# Nanobody substitutions at a helical surface of ComFB

A glutamate, flanked along its helix by other acidic residues, lay at the centre of the site examined on competence protein ComFB from Alteromonadales. The binder was a nanobody (VHH). All structures were computed, and every effect on binding is a prediction drawn from them, not a measurement.

Target sequence: MTWDDDIHNVYEKLVVEYVEGLEMEKTHDHDFIADMCCVVLNKLPSRYIRHDVDMQFYLTDSEREEMQERVAHAVNAALVKLQNKNSREE

Starting nanobody: QVQLVESGGGLVQAGGSLRLSCAASGIIIKGVEMAWYRQDPGKQRALVARISRGDGTDYDDSVKGRFTISRDNAKNTVHLQMNSLKPEDTAVYYCNAAFRFVGEEYWGQGTQVTVSS

Predicted complex (target, then binder):
């Protein structure tokens, strides 16, 4: 459906930006990063916007700071969870 | 488990300098609010310097122009450069990592700074 291409969760872009800034591809493969991003996105609240909306115009500075902090927190929590699972499986 | 480990404290003469370091493990500090607090005996910990997620800085009035907070994301460390030290700067200094909107925070064990006359 073409209208569903217009709608996305703002957190998807913010998570990708944060994870890319960590350069995780240098230490983790694509499957690990994808699994982590799914864990992260499932822990974040929903914030939907249309595809063509400029997030800088849409979000206040306070909203942006809160959302970016939530991303950093969720990524850290997901890394702990995924590392603990691997340790226990060994 | 998150660990914040302070170092660089010690005894220094008034007018001298110290550089405190906070090494973080179990937490990636990129995009995390980090801070230095001080504690005097019998008092609550008081904010000294803060570095925001976007690297904006804020300082207590008593240290502005003398102290500088910074972070090194590659080494996962935060620093407090303390210049023009005064005897009243004597305290235990703590590193703090905060997720303000989530309501979680982590503390180091502290490092003693003593400034002699």

Numbering is sequential along each chain rather than by an antibody scheme. All substitutions were in the nanobody, and its contact partners named below belong to ComFB. Each variant was made from, and compared with, the best design so far, called the reference.

## CDR3 and the surface around target E69

The first variant combined I27F in CDR1 with R100K and F101L in CDR3. I27 had grazed target N76, the backbones of R100 and F101 had hydrogen-bonded to E69, and the F101 ring had rested against E65, E66 and E69. The modelled interface deteriorated sharply. No reliable binding mode emerged, leaving the responsible substitution unidentified.

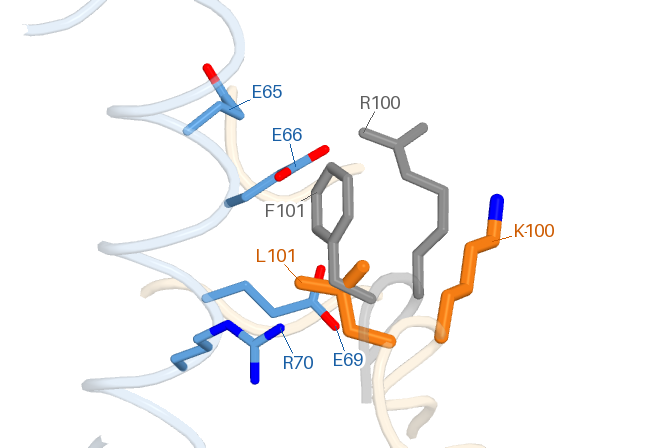
F101L and R100K near target E65, E66 and E69, with old side chains gray, new ones orange and target residues blue. Dashes in these pictures mark polar contacts in a single prediction; the text goes by what most predictions agree on, which may be fewer bonds.

I28V, F99H and R100Q came next. I28 had touched target L22 and bonded to N76 through its backbone, F99 had covered E69, A72 and H73, and R100 had bonded to E69. A large deterioration followed, with the placement uncertain. Histidine may have been too polar for the patch around A72.

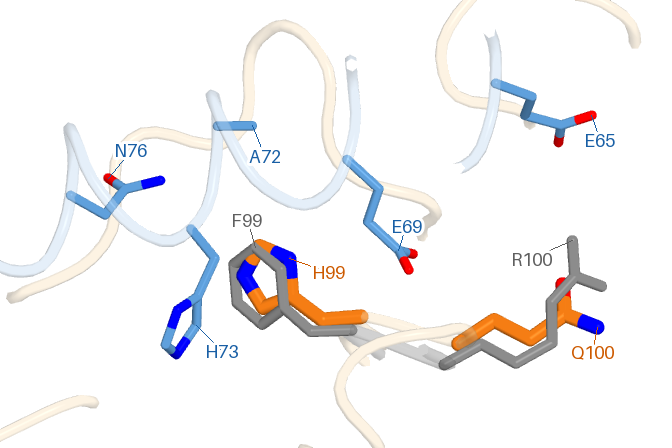
F99H and R100Q beside target E69, A72 and H73.

G54S altered a CDR2 residue without a lasting partner, R100S a backbone link to target E69, and E104D a side chain that lay against H73 and hydrogen-bonded to it. The modelled interface was essentially unchanged, and the reference was kept. Both hydrogen bonds survived, D104 otherwise drew away from H73, and nanobody V102 reached R70. Arginine thus seemed dispensable at position 100, consistent with a backbone contact.

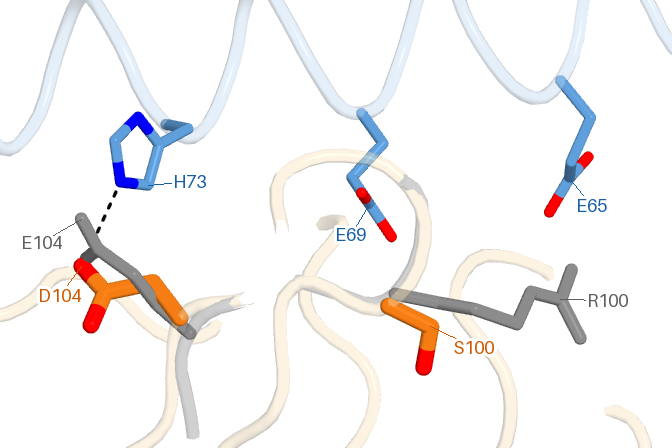
E104D and R100S with target E69 and H73.

I27K and F99T replaced the light contact with target N76 and the ring over E69, A72 and H73. The modelled interface deteriorated severely. The nanobody could not be placed reliably, perhaps because threonine was too small to cover that patch.

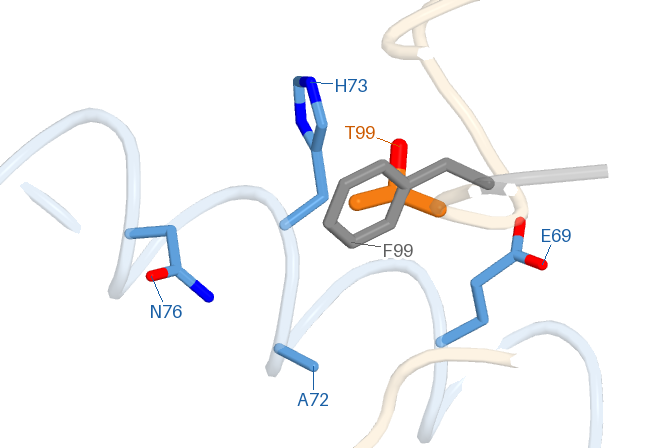
F99T near target E69, A72 and H73, with the variant laid onto the reference pose.

In I28K, R100D and E104D, the original residues had engaged target L22 and N76, E69, and H73, respectively. Again the deterioration was large, and no dependable complex formed. Since E104D had been tolerated earlier, a charge beside hydrophobic L22 or an acid near E69 seemed likelier causes.

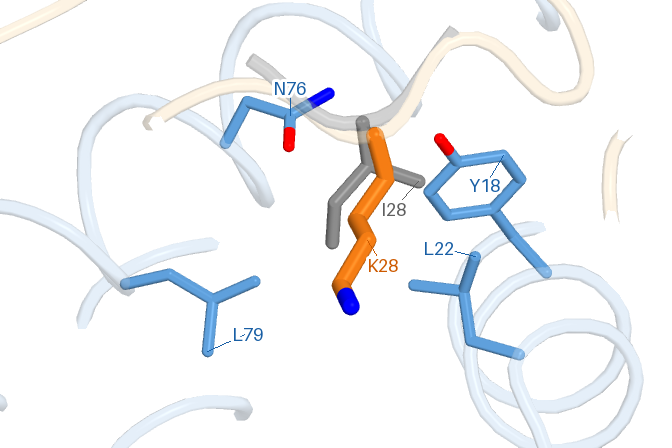
I28K beside target Y18, L22, N76 and L79.

R100N and F101N changed two residues whose backbones bonded to target E69, the latter also touching E65 and E66. The modelled interface deteriorated, though less steeply. Its geometry was unresolved, so contacts offered no explanation.

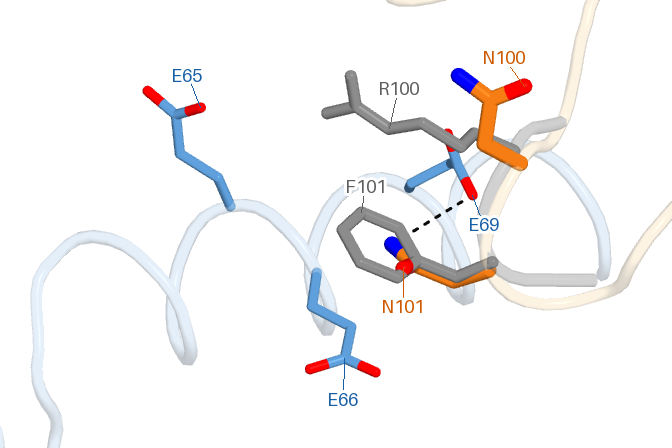
F101N and R100N with target E65, E66 and E69.

## The CDR1 and CDR2 flanks

I28V was then paired with E104L, altering the residue against target L22 and the hydrogen-bond partner of H73. The result was a marked deterioration without a credible pose. Leucine could not supply the side-chain bond to H73, although the shorter valine may also have contributed.

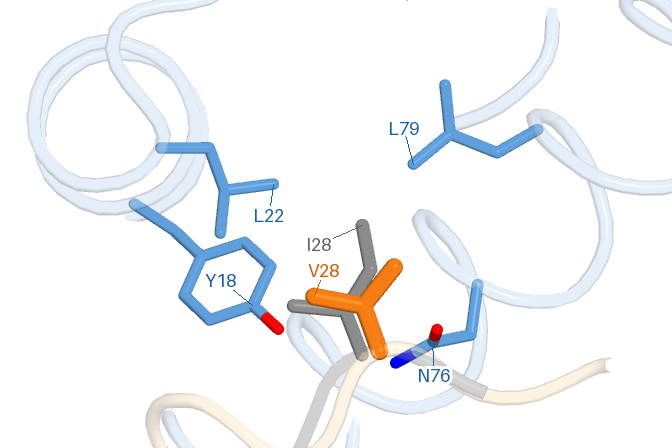
I28V near target L22, N76 and L79.

R53Y, F99Q and R100S involved the CDR2 arginine that touched and hydrogen-bonded to target Q68, the ring over A72, and a backbone link to E69. The modelled interface deteriorated greatly, and the docking became uncertain. The earlier tolerance of R100S pointed towards position 53 or 99.

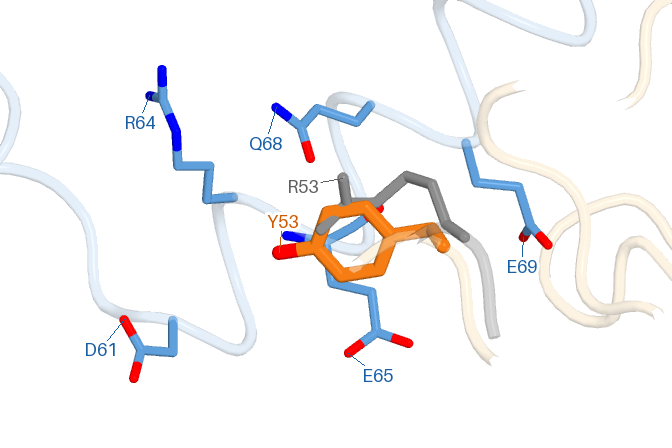
R53Y beside target E65, Q68 and E69.

The next variant carried K30R, R100K and V102F. K30 had lain against target G21 and L22, with a backbone bond to Y18. R100 and V102 had backbone bonds to E69, and V102 also touched H73. The modelled interface improved, and this variant became the reference. R30 added side-chain contact with Y18, while F102 spanned R70 and H73 but lost its bond to E69. Arginine lying against an aromatic ring, possible at both sites, may have helped, though neither substitution was isolated.

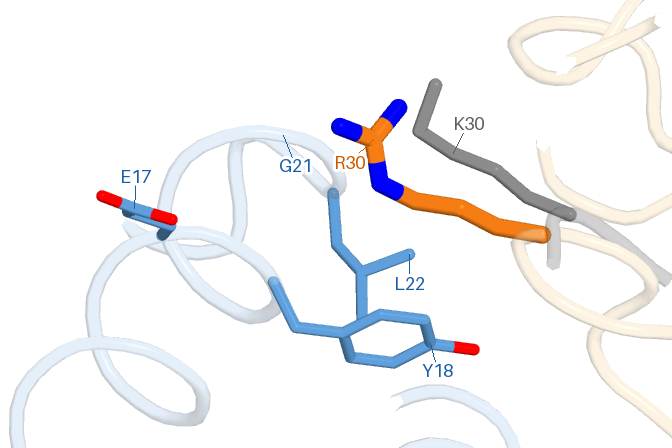
K30R with target Y18, G21 and L22.

R53G and F101T removed side chains resting against target Q68 and against E65, E66 and E69, respectively. An improvement followed, and both were carried forward. G53 only brushed E65 and Q68, whereas T101 kept the backbone bond to E69 and added a side-chain one. Its hydroxyl plausibly suited the carboxylate, although relief of crowding at position 53 could also have mattered.

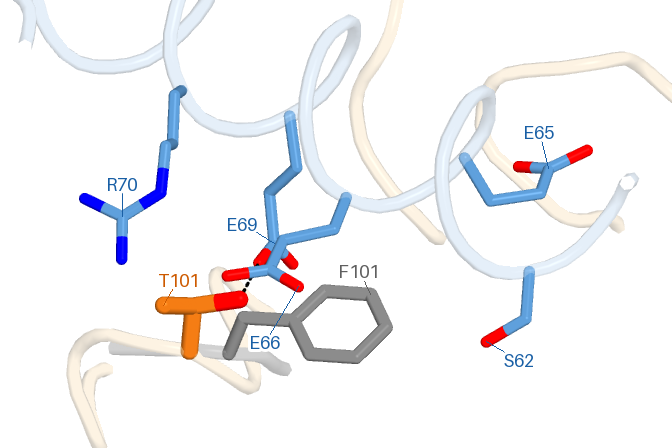
F101T near target E65, E66 and E69.

R30Y was combined with two reversions, G53R and F102V. R30 had engaged target Y18, G21 and L22, G53 had skimmed E65 and Q68, and F102 had covered R70 and H73. The modelled interface deteriorated. Y30 kept the same partners, and R53 formed a salt bridge with E65 and a hydrogen bond to Q68, but V102 lost R70. The new polar contacts apparently did not offset the other changes.

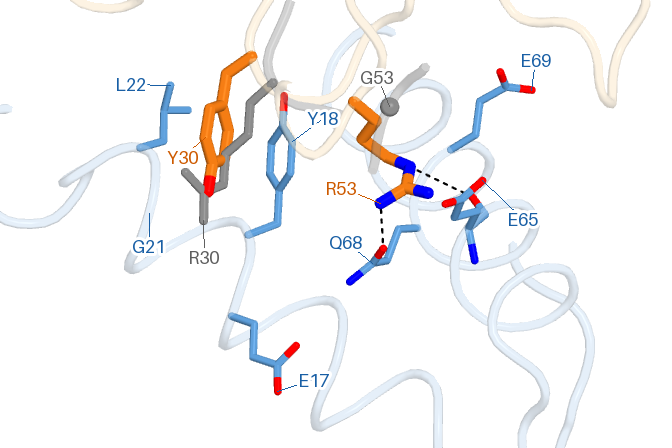
R30Y and G53R with target Y18, G21, L22, E65 and Q68.

G26R, I28H and E104N changed a glycine close to target N76, the isoleucine now touching both L22 and L79, and the partner of H73. The deterioration was large. The nanobody adopted a different pose, with H28 bonded to E69, N104 bonded to Q68 and R26 unengaged. Losing the contacts at positions 28 and 104 together may have released the original orientation.

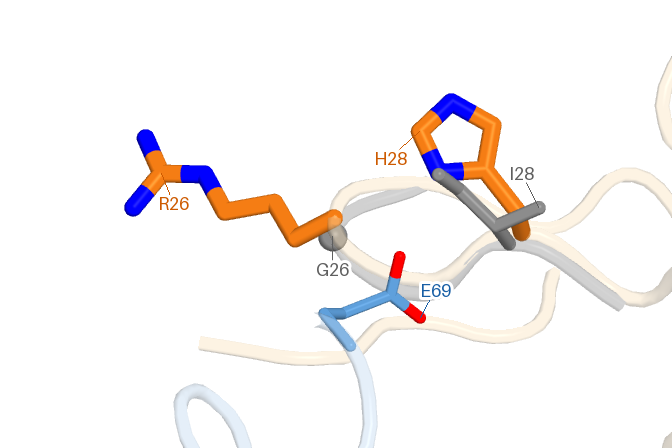
I28H and G26R with target E69, the reference nanobody laid onto the variant's pose.

I28S, G31N and G53H altered the leucine-facing isoleucine and two glycines, G31 grazing target Y18, Q68, E69 and A72, and G53 grazing E65 and Q68. The modelled interface deteriorated substantially. N31 met Y18 and Q68, and H53 bonded to the E65 backbone. S28 kept its backbone bond to N76 but lost L22 and L79, suggesting that this hydrophobic contact outweighed the additions.

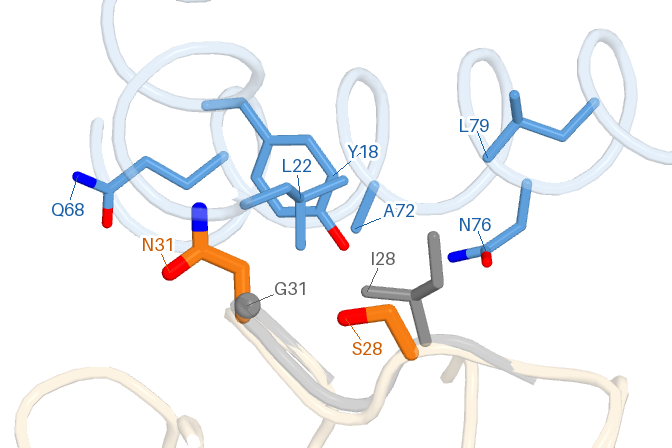
I28S and G31N near target Y18, L22, Q68 and L79.

## The patches around target H73 and E65

G56S changed a CDR2 residue with no persistent partner, and F99Y the ring over target E69, A72 and H73. The modelled interface held level, so neither was adopted. Y99 preserved the ring contacts and hydrogen-bonded to N76, S56 grazed E65, and nanobody I28 lost L79. The gain and loss may have cancelled.

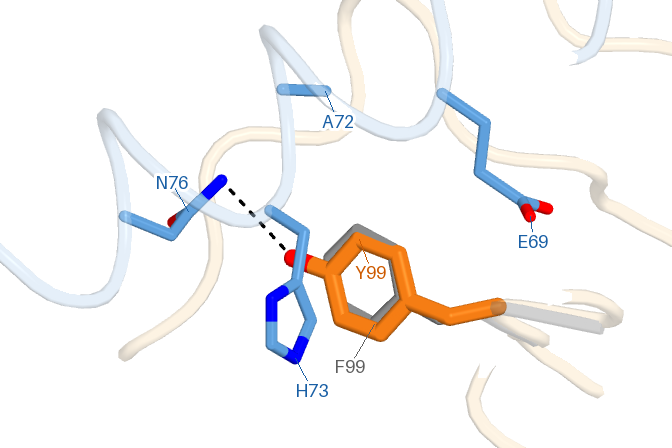
F99Y with target E69, A72, H73 and N76.

F99D and K100R targeted the same ring and the adjacent backbone link to target E69. A steep deterioration resulted. The pose shifted, and although D99 bonded to H73, nanobody R100 and T101 lost their bonds to E69 and E104 lost its bond to H73. Because arginine had served at position 100 before, the likelier cause was a small acid replacing the ring beside E69.

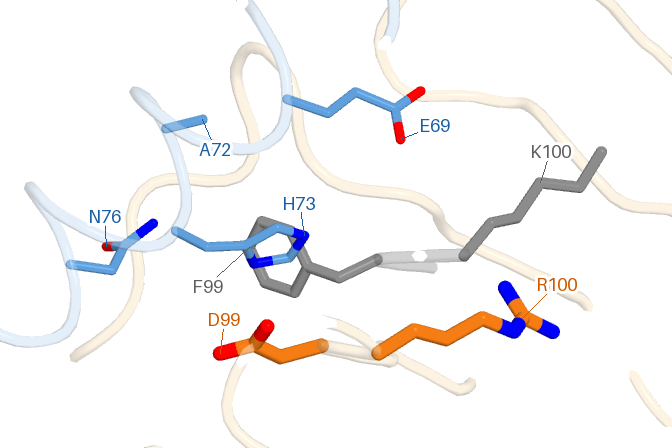
F99D and K100R near target E69, A72 and H73.

G54I, F99Y and F102Y changed a glycine at the edge of target Q68, the ring over A72, and the ring against R70 and H73. The modelled interface improved, making this the reference. I54 nestled among D61, R64, E65 and Q68, nanobody S52 met E65, Y99 bonded to N76, and Y102 kept its partners. As F99Y had brought no net gain earlier, I54 covering the aliphatic parts of those polar side chains was a plausible, though unisolated, explanation.

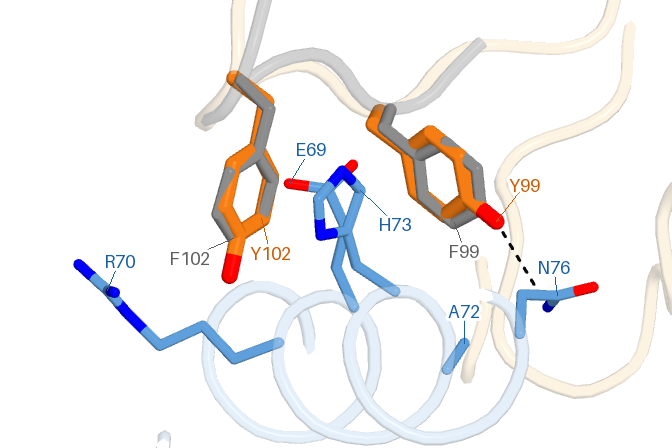
F99Y and F102Y with target R70, A72, H73 and N76.

I28V, G31D and T101I altered the contact with target L22, the glycine near Y18 and Q68, and the threonine that touched E66 and bonded to E69. The modelled interface deteriorated. V28 retained its contacts and D31 bonded to Q68, but I101, despite reaching R70, lacked the side-chain bond to E69. Nanobody S52 lost E65, I54 lost Q68, and nanobody E33 lay close to target E65. The missing hydroxyl and like-charge repulsion were both possible causes.

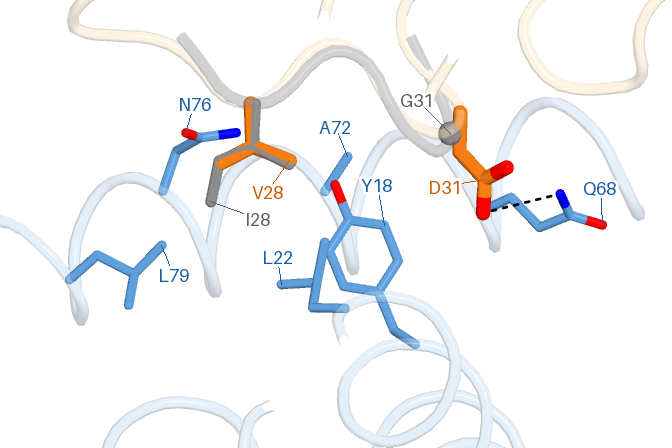
I28V and G31D near target Y18, L22 and Q68.

I54Y, Y99R and Y102W replaced the residues covering target D61, R64, E65 and Q68, the A72 patch, and R70 and H73, respectively. The deterioration was severe, with no trustworthy pose. The larger rings may not have fitted, or arginine may have been a poor cover for A72.

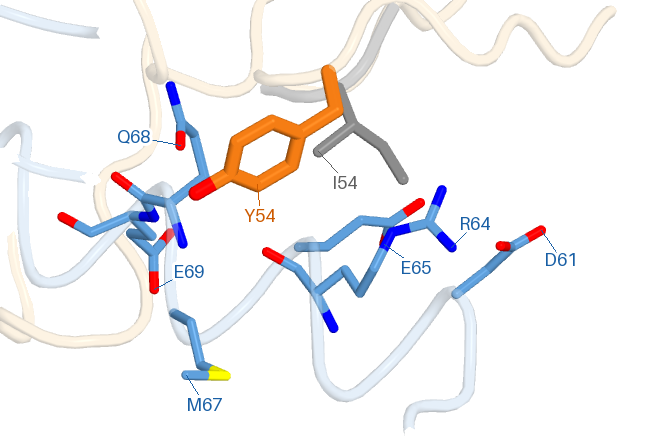
I54Y near target D61, R64, E65 and Q68, with the variant laid onto the reference pose.

I54V, Y99W and K100Y changed the same CDR2 isoleucine, the tyrosine bonded to target N76, and a backbone link to E69. The modelled interface deteriorated. Y100 preserved that link, but V54 lost D61 and R64, W99 touched N76 without bonding, and nanobody S52 lost E65. Reduced coverage by CDR2 may explain part of the decline.

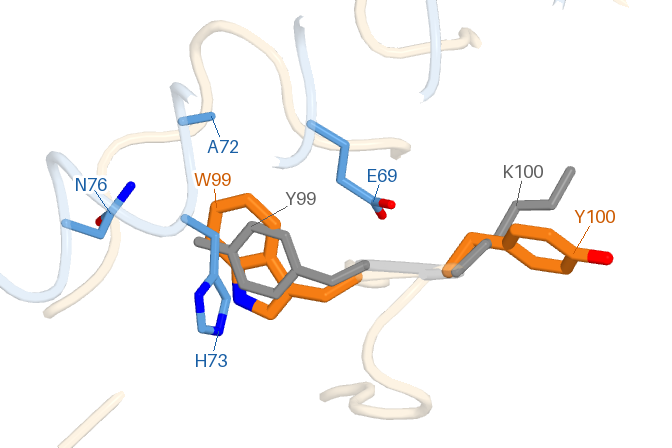
Y99W and K100Y with target E69, A72, H73 and N76.

## The complete interface

The best design carried K30R, R53G, G54I, F99Y, R100K, F101T and F102Y, the last replacing the original valine by way of phenylalanine. Its modelled interface was confidently placed and greatly improved over the start.

Final nanobody: QVQLVESGGGLVQAGGSLRLSCAASGIIIRGVEMAWYRQDPGKQRALVARISGIDGTDYDDSVKGRFTISRDNAKNTVHLQMNSLKPEDTAVYYCNAAYKTYGEEYWGQGTQVTVSS

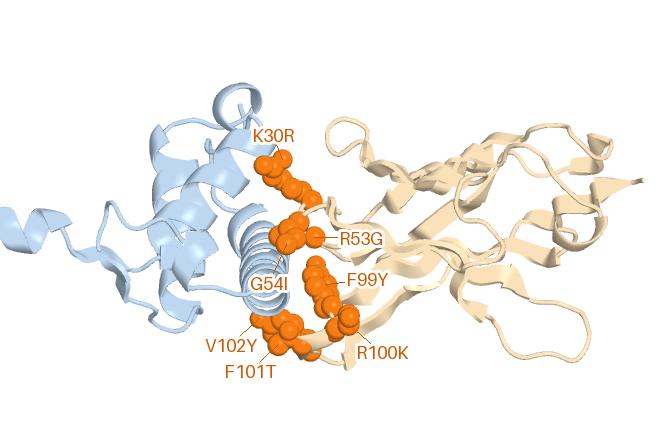
The final complex, with ComFB pale blue, the nanobody pale orange and side chains differing from the start as orange spheres.

The predictions favored a CDR3 that bonded to target E69 through the backbone at positions 100 and 101 and through a threonine hydroxyl at 101. Several side chains preserved the bond at position 100. Position 99 called for phenylalanine or tyrosine over target A72 and H73, position 102 for an aromatic ring against R70 and H73, and position 104 for an acid bonded to H73.

On the flanks, the models favored isoleucine at 28 against target L22, arginine at 30 along Y18, and glycine at 53 between a serine bonded to E65 and an isoleucine spanning D61, R64, E65 and Q68. They disfavored variants with polar residues at 28, small or charged residues at 99, or new acids beside the target's glutamates. Because substitutions always came in groups, these preferences remain inferences, but added polar contacts generally did not compensate for lost hydrophobic cover.